# Designing an antibody against Spiroplasma Prp

The target is the ribosomal processing cysteine protease Prp from Spiroplasma: MVQAKVTFREQTIQLIEITGHAEAGEFGNDLVCAGITAIVSGALNGLDLLHHSKVKLTVLENQIIIKVIKQDSDLQKLLQFLLIQLQTINVQYPKNFAIEEVL

The starting antibody Fv, numbered sequentially along each chain: VH: QVQLQESGPGLVKPSQTLSLTCSFSGFALPGELRYVGWIRQPSGKGLEWLAHISNLGRTSYNPSLKSRLTISKDTSKNQVSLKITSVTAADTAVYFCARSKAPRSEILDWGQGTLVTVSS VL: DIQMTQSTSSLSASVGDRVTITCRASQDVDNELSWYQQKPGKAVKLLIYYTNRLRSGVPSRFSGSGSGTDYTLTISSLQQEDFATYFCLQSDDLPLTFGQGTKLEIK

This is the structural model for those sequences.
Amino acid sequence: MVQAKVTFREQTIQLIEITGHAEAGEFGNDLVCAGITAIVSGALNGLDLLHHSKVKLTVLENQIIIKVIKQDSDLQKLLQFLLIQLQTINVQYPKNFAIEEVL
Amino acid sequence: QVQLQESGPGLVKPSQTLSLTCSFSGFALPGELRYVGWIRQPSGKGLEWLAHISNLGRTSYNPSLKSRLTISKDTSKNQVSLKITSVTAADTAVYFCARSKAPRSEILDWGQGTLVTVSS
Amino acid sequence: DIQMTQSTSSLSASVGDRVTITCRASQDVDNELSWYQQKPGKAVKLLIYYTNRLRSGVPSRFSGSGSGTDYTLTISSLQQEDFATYFCLQSDDLPLTFGQGTKLEIK
């Protein structure tokens, strides 16, 4: 199962953590992983190019962390867009991908 | 398998420009953010990070050397190049190509290194 | 620039020993600390990333710990192939900076 944890502070996104644990051999799991990978890879490239100094990107073997260093309204729109894209997968594949929103 | 290979001149005269090229292969996933950059090690001394460049051209430089460094990429050849202008004996070192997945991240893969000597 | 200090430049040990190597940062590096092994004629090898995560293919006798400014690499039972130079790297902020290295030599 892939999990995303989105931490908010005062109604803005502060931290996004994506952890990948795929259940072995299940139909649809490869499709969900491919979709999440495409969304997240694009987001990392975009955030790196457009907001390099305002966001810290950490890419680990089984985890991706997006941490806001300096809030910016355009950055928040991009992070909200990322969350919405992940939500479209979560709604369709709730058994394969979970999103937790934390205050 | 990720492979990184440095190519350099071996010997460079003082005041000239040092040019290095890194050829790389084996990066598995399309569209992944990646950085390729340069680290050097003078004989018997510690490692010094110089510069890196992302797959989309975002660059960062060590401030101590920034005025003399230029990093560039050739996407069609899977190559990243570094130029160091106005070299002195202090630039004599083994130069390593290095790969990471984010600008502030661990170095996942290193080349074998290439020795560059600055000497008359 | 964040300065990384490895206070021990050279360490002698025997096969089977437990070895610890320390790295101190001039400021909190938020666990963005990694450890590398360097042998003559070989590519530098990542051992530990994000303080305590073992890279795939690295023997489990290697481990990392620490937080804030103080970090440690541990080799629980030293093997013949572990005699090398070990470096830490902070990646919390640019420029990336390395410790000076600790050369682990056979006793």

All structures and changes in binding here come from computation, not experiment.

## VL D30->T

Problem: What does threonine do at this CDR-L1 position?

Solution: It is predicted to be neutral, so the baseline stays. VL D30 forms a salt bridge with target K67, while threonine only grazes target K56. The bridge appears dispensable.

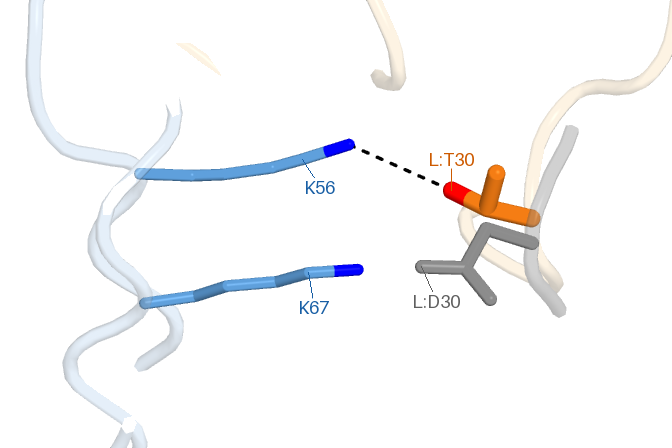
VL D30->T near target K56 and K67, with the old side chain gray, the new one orange and the target blue. These views use one predicted model apiece and draw its polar contacts as dashes; some don't hold up in repeat predictions, and the text doesn't count them.

## VH N55->Y

Problem: How does tyrosine fare in CDR-H2?

Solution: Predicted affinity decreases, and the mutation is dropped. VH N55 hydrogen-bonds to N45 on the target helix, whereas tyrosine finds no lasting contact. The VH G31 backbone also shifts from target N45 to S41, suggesting that the ring disturbs the local fit.

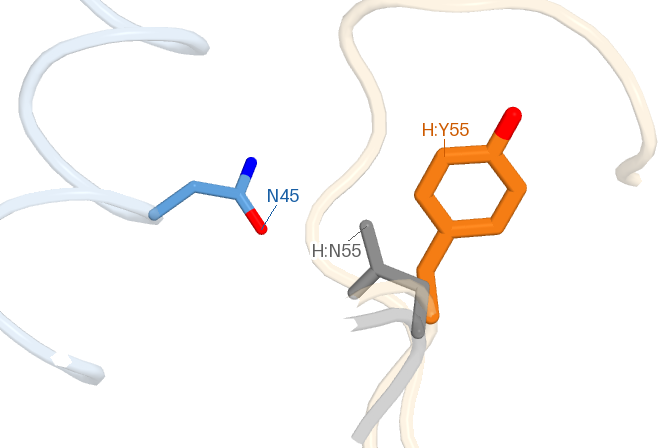
VH N55->Y beside target N45.

## VL Y50->V

Problem: What if this CDR-L2 tyrosine becomes valine?

Solution: The modelled interface is about as good, leaving the baseline unchanged. The ring rests against target L60, which valine hardly reaches. Nearby hydrogen bonds to target T58 and E61 also disappear, at little apparent cost.

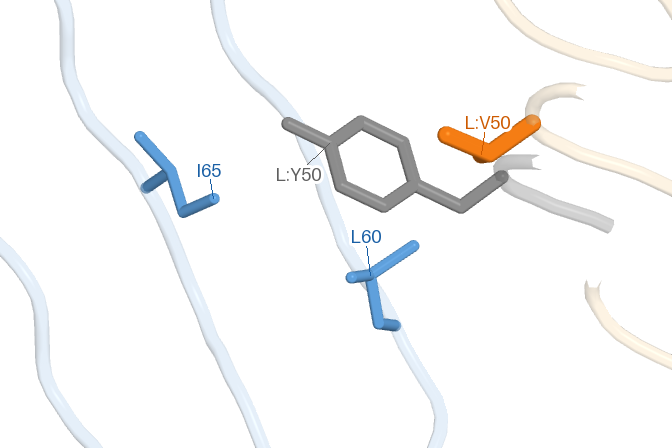
VL Y50->V with target L60 and I65.

## VH L33->V / Y35->H

Problem: How do smaller side chains behave in CDR-H1?

Solution: The modelled interface deteriorates, so neither is kept. VH L33 lies against target L44, N45 and D48, and VH Y35 hydrogen-bonds to that aspartate. Valine loses steady contact and histidine only brushes it. Both may be too short, though their effects cannot be separated.

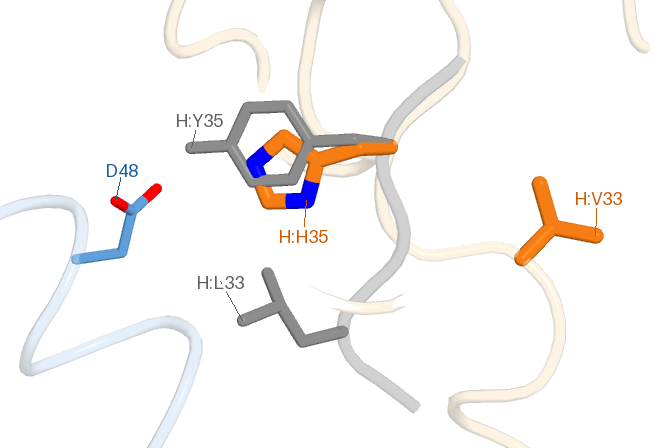
VH L33->V / Y35->H near target D48, with the old binder overlaid on the new pose.

## VH E106->Y

Problem: What follows from swapping a CDR-H3 acid for tyrosine?

Solution: Predicted affinity increases, making this the baseline. Glutamate only skims target V59 and L60, but tyrosine hydrogen-bonds to the V59 backbone. Its reach probably lets it satisfy an exposed strand edge. VH P103 also gains contact with target D48, and VL Y50 with target T58.

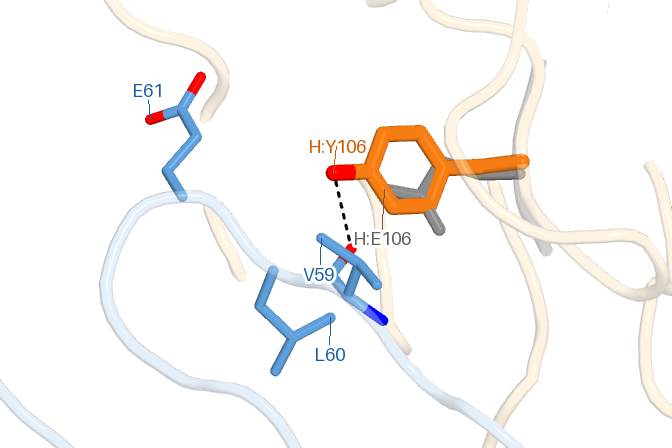
VH E106->Y alongside target V59, L60 and E61.

## VH L56->Q

Problem: Does polarity matter at this CDR-H2 site?

Solution: Predicted affinity holds steady, and the baseline retains leucine. Both side chains lean on target N45, so either chemistry seems acceptable.

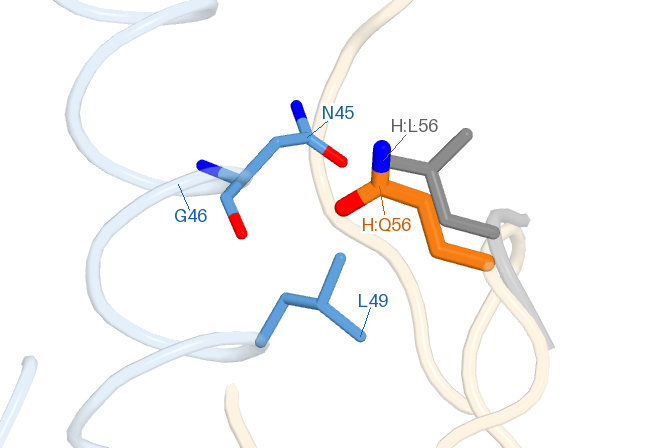
VH L56->Q near target N45, G46 and L49.

## VH P103->E / VL Y49->N

Problem: What happens when CDR-H3 and the VL framework change together?

Solution: The pair is predicted to be beneficial, and both join the baseline. The direct contacts do not explain why. Glutamate replaces proline's packing against target D48 with a nearby like charge, while asparagine gives up tyrosine's packing against target L60 and hydrogen bond to E61.

New contacts elsewhere may compensate: VH R58 meets target L49, VL Y50 meets target I65, and VL R53 meets target L60. Neither mutation can be credited alone.

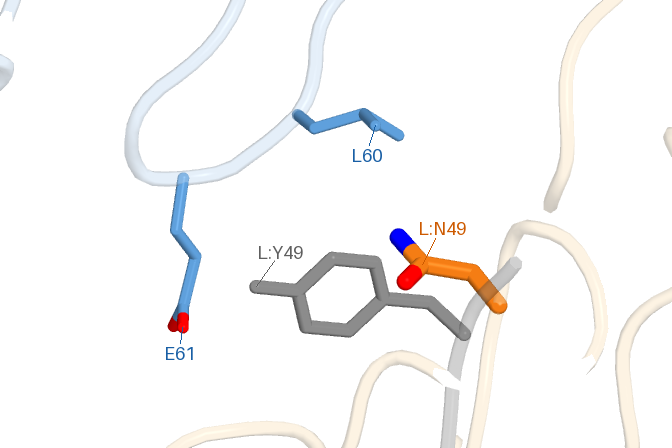
VL Y49->N beside target L60 and E61.

## VL E32->D

Problem: What does shortening this CDR-L1 acid do?

Solution: The change is predicted to be neutral and is not adopted. Aspartate keeps the salt bridge to target K56 but loses glutamate's packing there and its hydrogen bond to target T58. Charge may matter more than length.

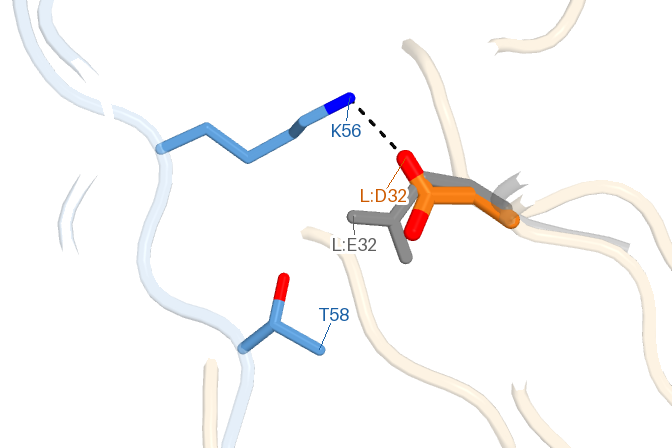
VL E32->D with target K56 and T58.

## VH P30->S

Problem: How does serine compare with proline in CDR-H1?

Solution: The modelled interface improves, and serine enters the baseline. Neither residue touches the target consistently, and VL R53 loses contact with target L60, so contacts offer no explanation. Removing proline's backbone constraint might help the loop settle.

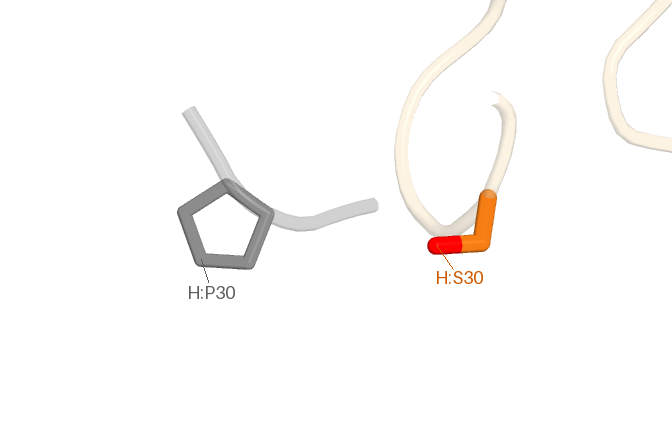
VH P30->S, with the old binder overlaid on the new pose.

## VL D30->F

Problem: What about an aromatic ring in CDR-L1?

Solution: Predicted affinity stays level, and the baseline stands. VL D30 now bridges to target K56 and K67, whereas phenylalanine scarcely reaches K67. VL D92 also loses its bridge, but new hydrogen bonds from the VH R104 and VL S91 backbones to target K56 may compensate.

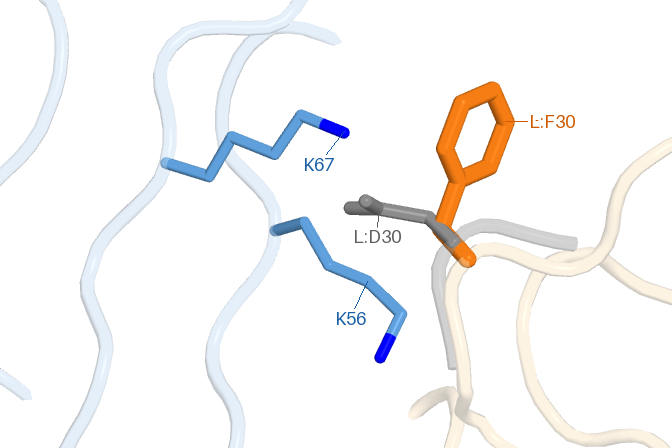
VL D30->F near target K56 and K67.

## VL N49->I

Problem: How does isoleucine fare at this framework position?

Solution: The mutation is predicted to be neutral, so asparagine stays. Both merely graze target L60, probably leaving little for extra hydrophobicity to exploit.

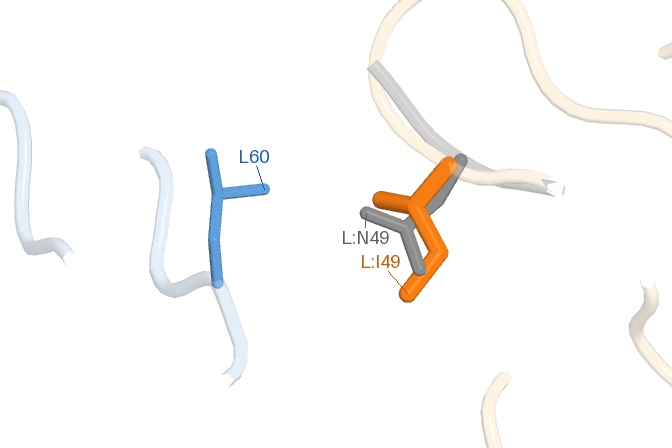
VL N49->I beside target L60.

## VH A102->L / VL D92->W

Problem: What do larger hydrophobic residues do in CDR-H3 and CDR-L3?

Solution: Predicted affinity decreases sharply, and both are discarded. Leucine extends alanine's contact with target L57 to T58 and V59. Tryptophan trades a salt bridge with target K56 for packing against K56 and I69.

Meanwhile, VH N55 loses its hydrogen bond to target N45, and VH Y35 and L56 lose packing against the helix. Added bulk along the strands may pull the binder off that helix.

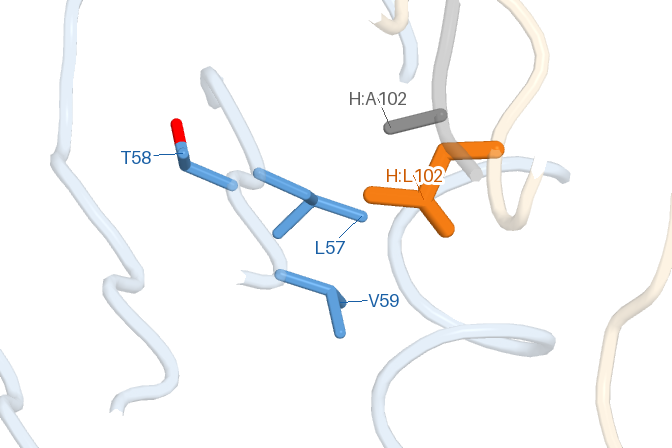
VH A102->L with target L57, T58 and V59.

## VH L33->N / R58->Y

Problem: How do asparagine in CDR-H1 and tyrosine in CDR-H2 combine?

Solution: The pair is predicted to be strongly deleterious and is set aside. Asparagine loses leucine's hold on target L44, N45 and D48. Tyrosine still touches target L49 but lacks arginine's salt bridge to D48 and hydrogen bonds to H52 and the D48 backbone. Either loss could be responsible.

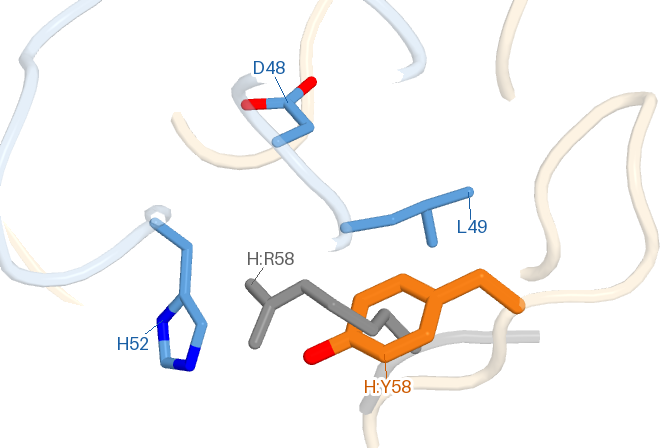
VH R58->Y near target D48, L49 and H52.

## VL L54->S

Problem: Does a small polar residue change anything in CDR-L2?

Solution: The modelled interface is comparable, so leucine remains. Both residues have only marginal contact with target E61, suggesting a peripheral position.

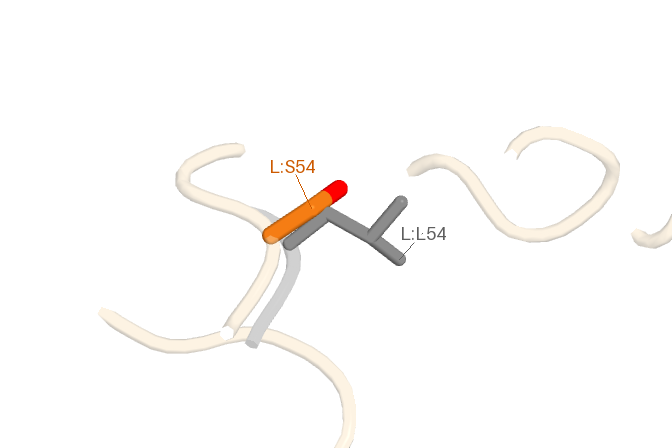
The VL L54->S mutation.

## VH N55->V / VL S56->E

Problem: What happens with valine in CDR-H2 and glutamate in CDR-L2?

Solution: The modelled interface deteriorates severely, and the baseline is retained. Valine cannot make asparagine's hydrogen bond to target N45. Glutamate replaces serine's hydrogen bond to target E61 with a likely charge repulsion. Both could contribute.

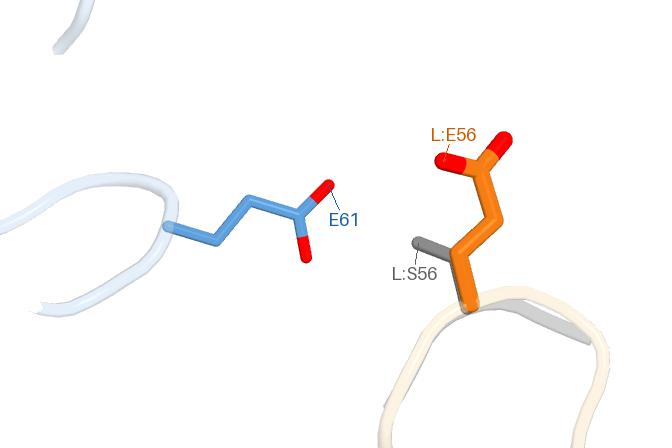
VL S56->E beside target E61.

## VL Y50->D

Problem: How does an acid compare with this CDR-L2 tyrosine?

Solution: Predicted affinity decreases, so tyrosine stays. Its ring now covers target T58, L60 and I65, while aspartate only skims the first two. Since valine was tolerated on an earlier baseline, a charge beside this largely hydrophobic patch may be the trouble.

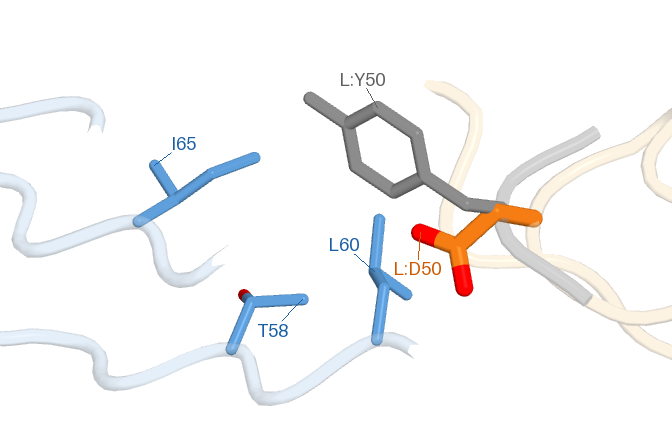
VL Y50->D with target T58, L60 and I65.

## VL S56->G

Problem: What if this CDR-L2 side chain is removed?

Solution: Removal is predicted to be neutral, and the baseline keeps serine. Glycine loses the hydrogen bond to target E61. The earlier paired setback therefore more likely reflects repulsion, VH N55->V, or both.

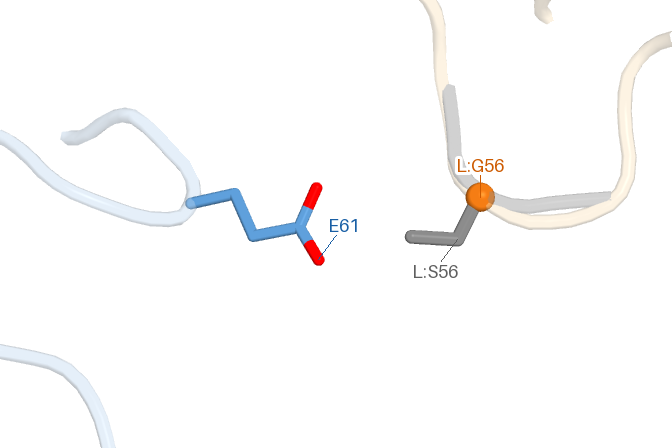
VL S56->G near target E61.

## The resulting design

The best design carries VH P30->S / P103->E / E106->Y and VL Y49->N. Its modelled interface is confident and greatly improved over the start.

Its sequence is: VH: QVQLQESGPGLVKPSQTLSLTCSFSGFALSGELRYVGWIRQPSGKGLEWLAHISNLGRTSYNPSLKSRLTISKDTSKNQVSLKITSVTAADTAVYFCARSKAERSYILDWGQGTLVTVSS VL: DIQMTQSTSSLSASVGDRVTITCRASQDVDNELSWYQQKPGKAVKLLINYTNRLRSGVPSRFSGSGSGTDYTLTISSLQQEDFATYFCLQSDDLPLTFGQGTKLEIK

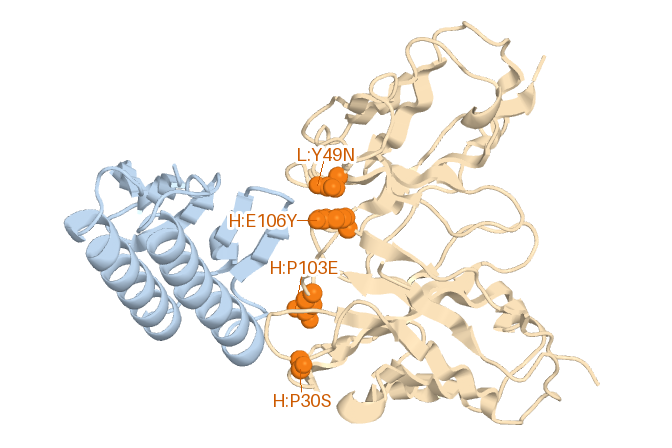
The final complex, with the target pale blue, the binder pale orange and mutated side chains as orange spheres.

## What the predictions favor

On the target helix, the predictions favor hydrogen bonding from VH N55 to target N45. They also favor keeping hydrophobic VH L33 against target L44, and hydrogen-bonding VH Y35 and positive VH R58 at target D48, though these changed only in pairs.

Along the strands, they favor VH Y106 reaching the target V59 backbone and an uncharged, hydrophobic residue at VL 50 over target L60. Either acid serves at VL 32 near target K56, while VL 30 is permissive. Serine is preferred to proline at VH 30, and VH E103 with VL N49 is supported as a pair.

The predictions argue against losing contact with the helix, placing an acid at VL 50, or enlarging VH 102 and VL 92 together. An acid facing target E61 is also suspect.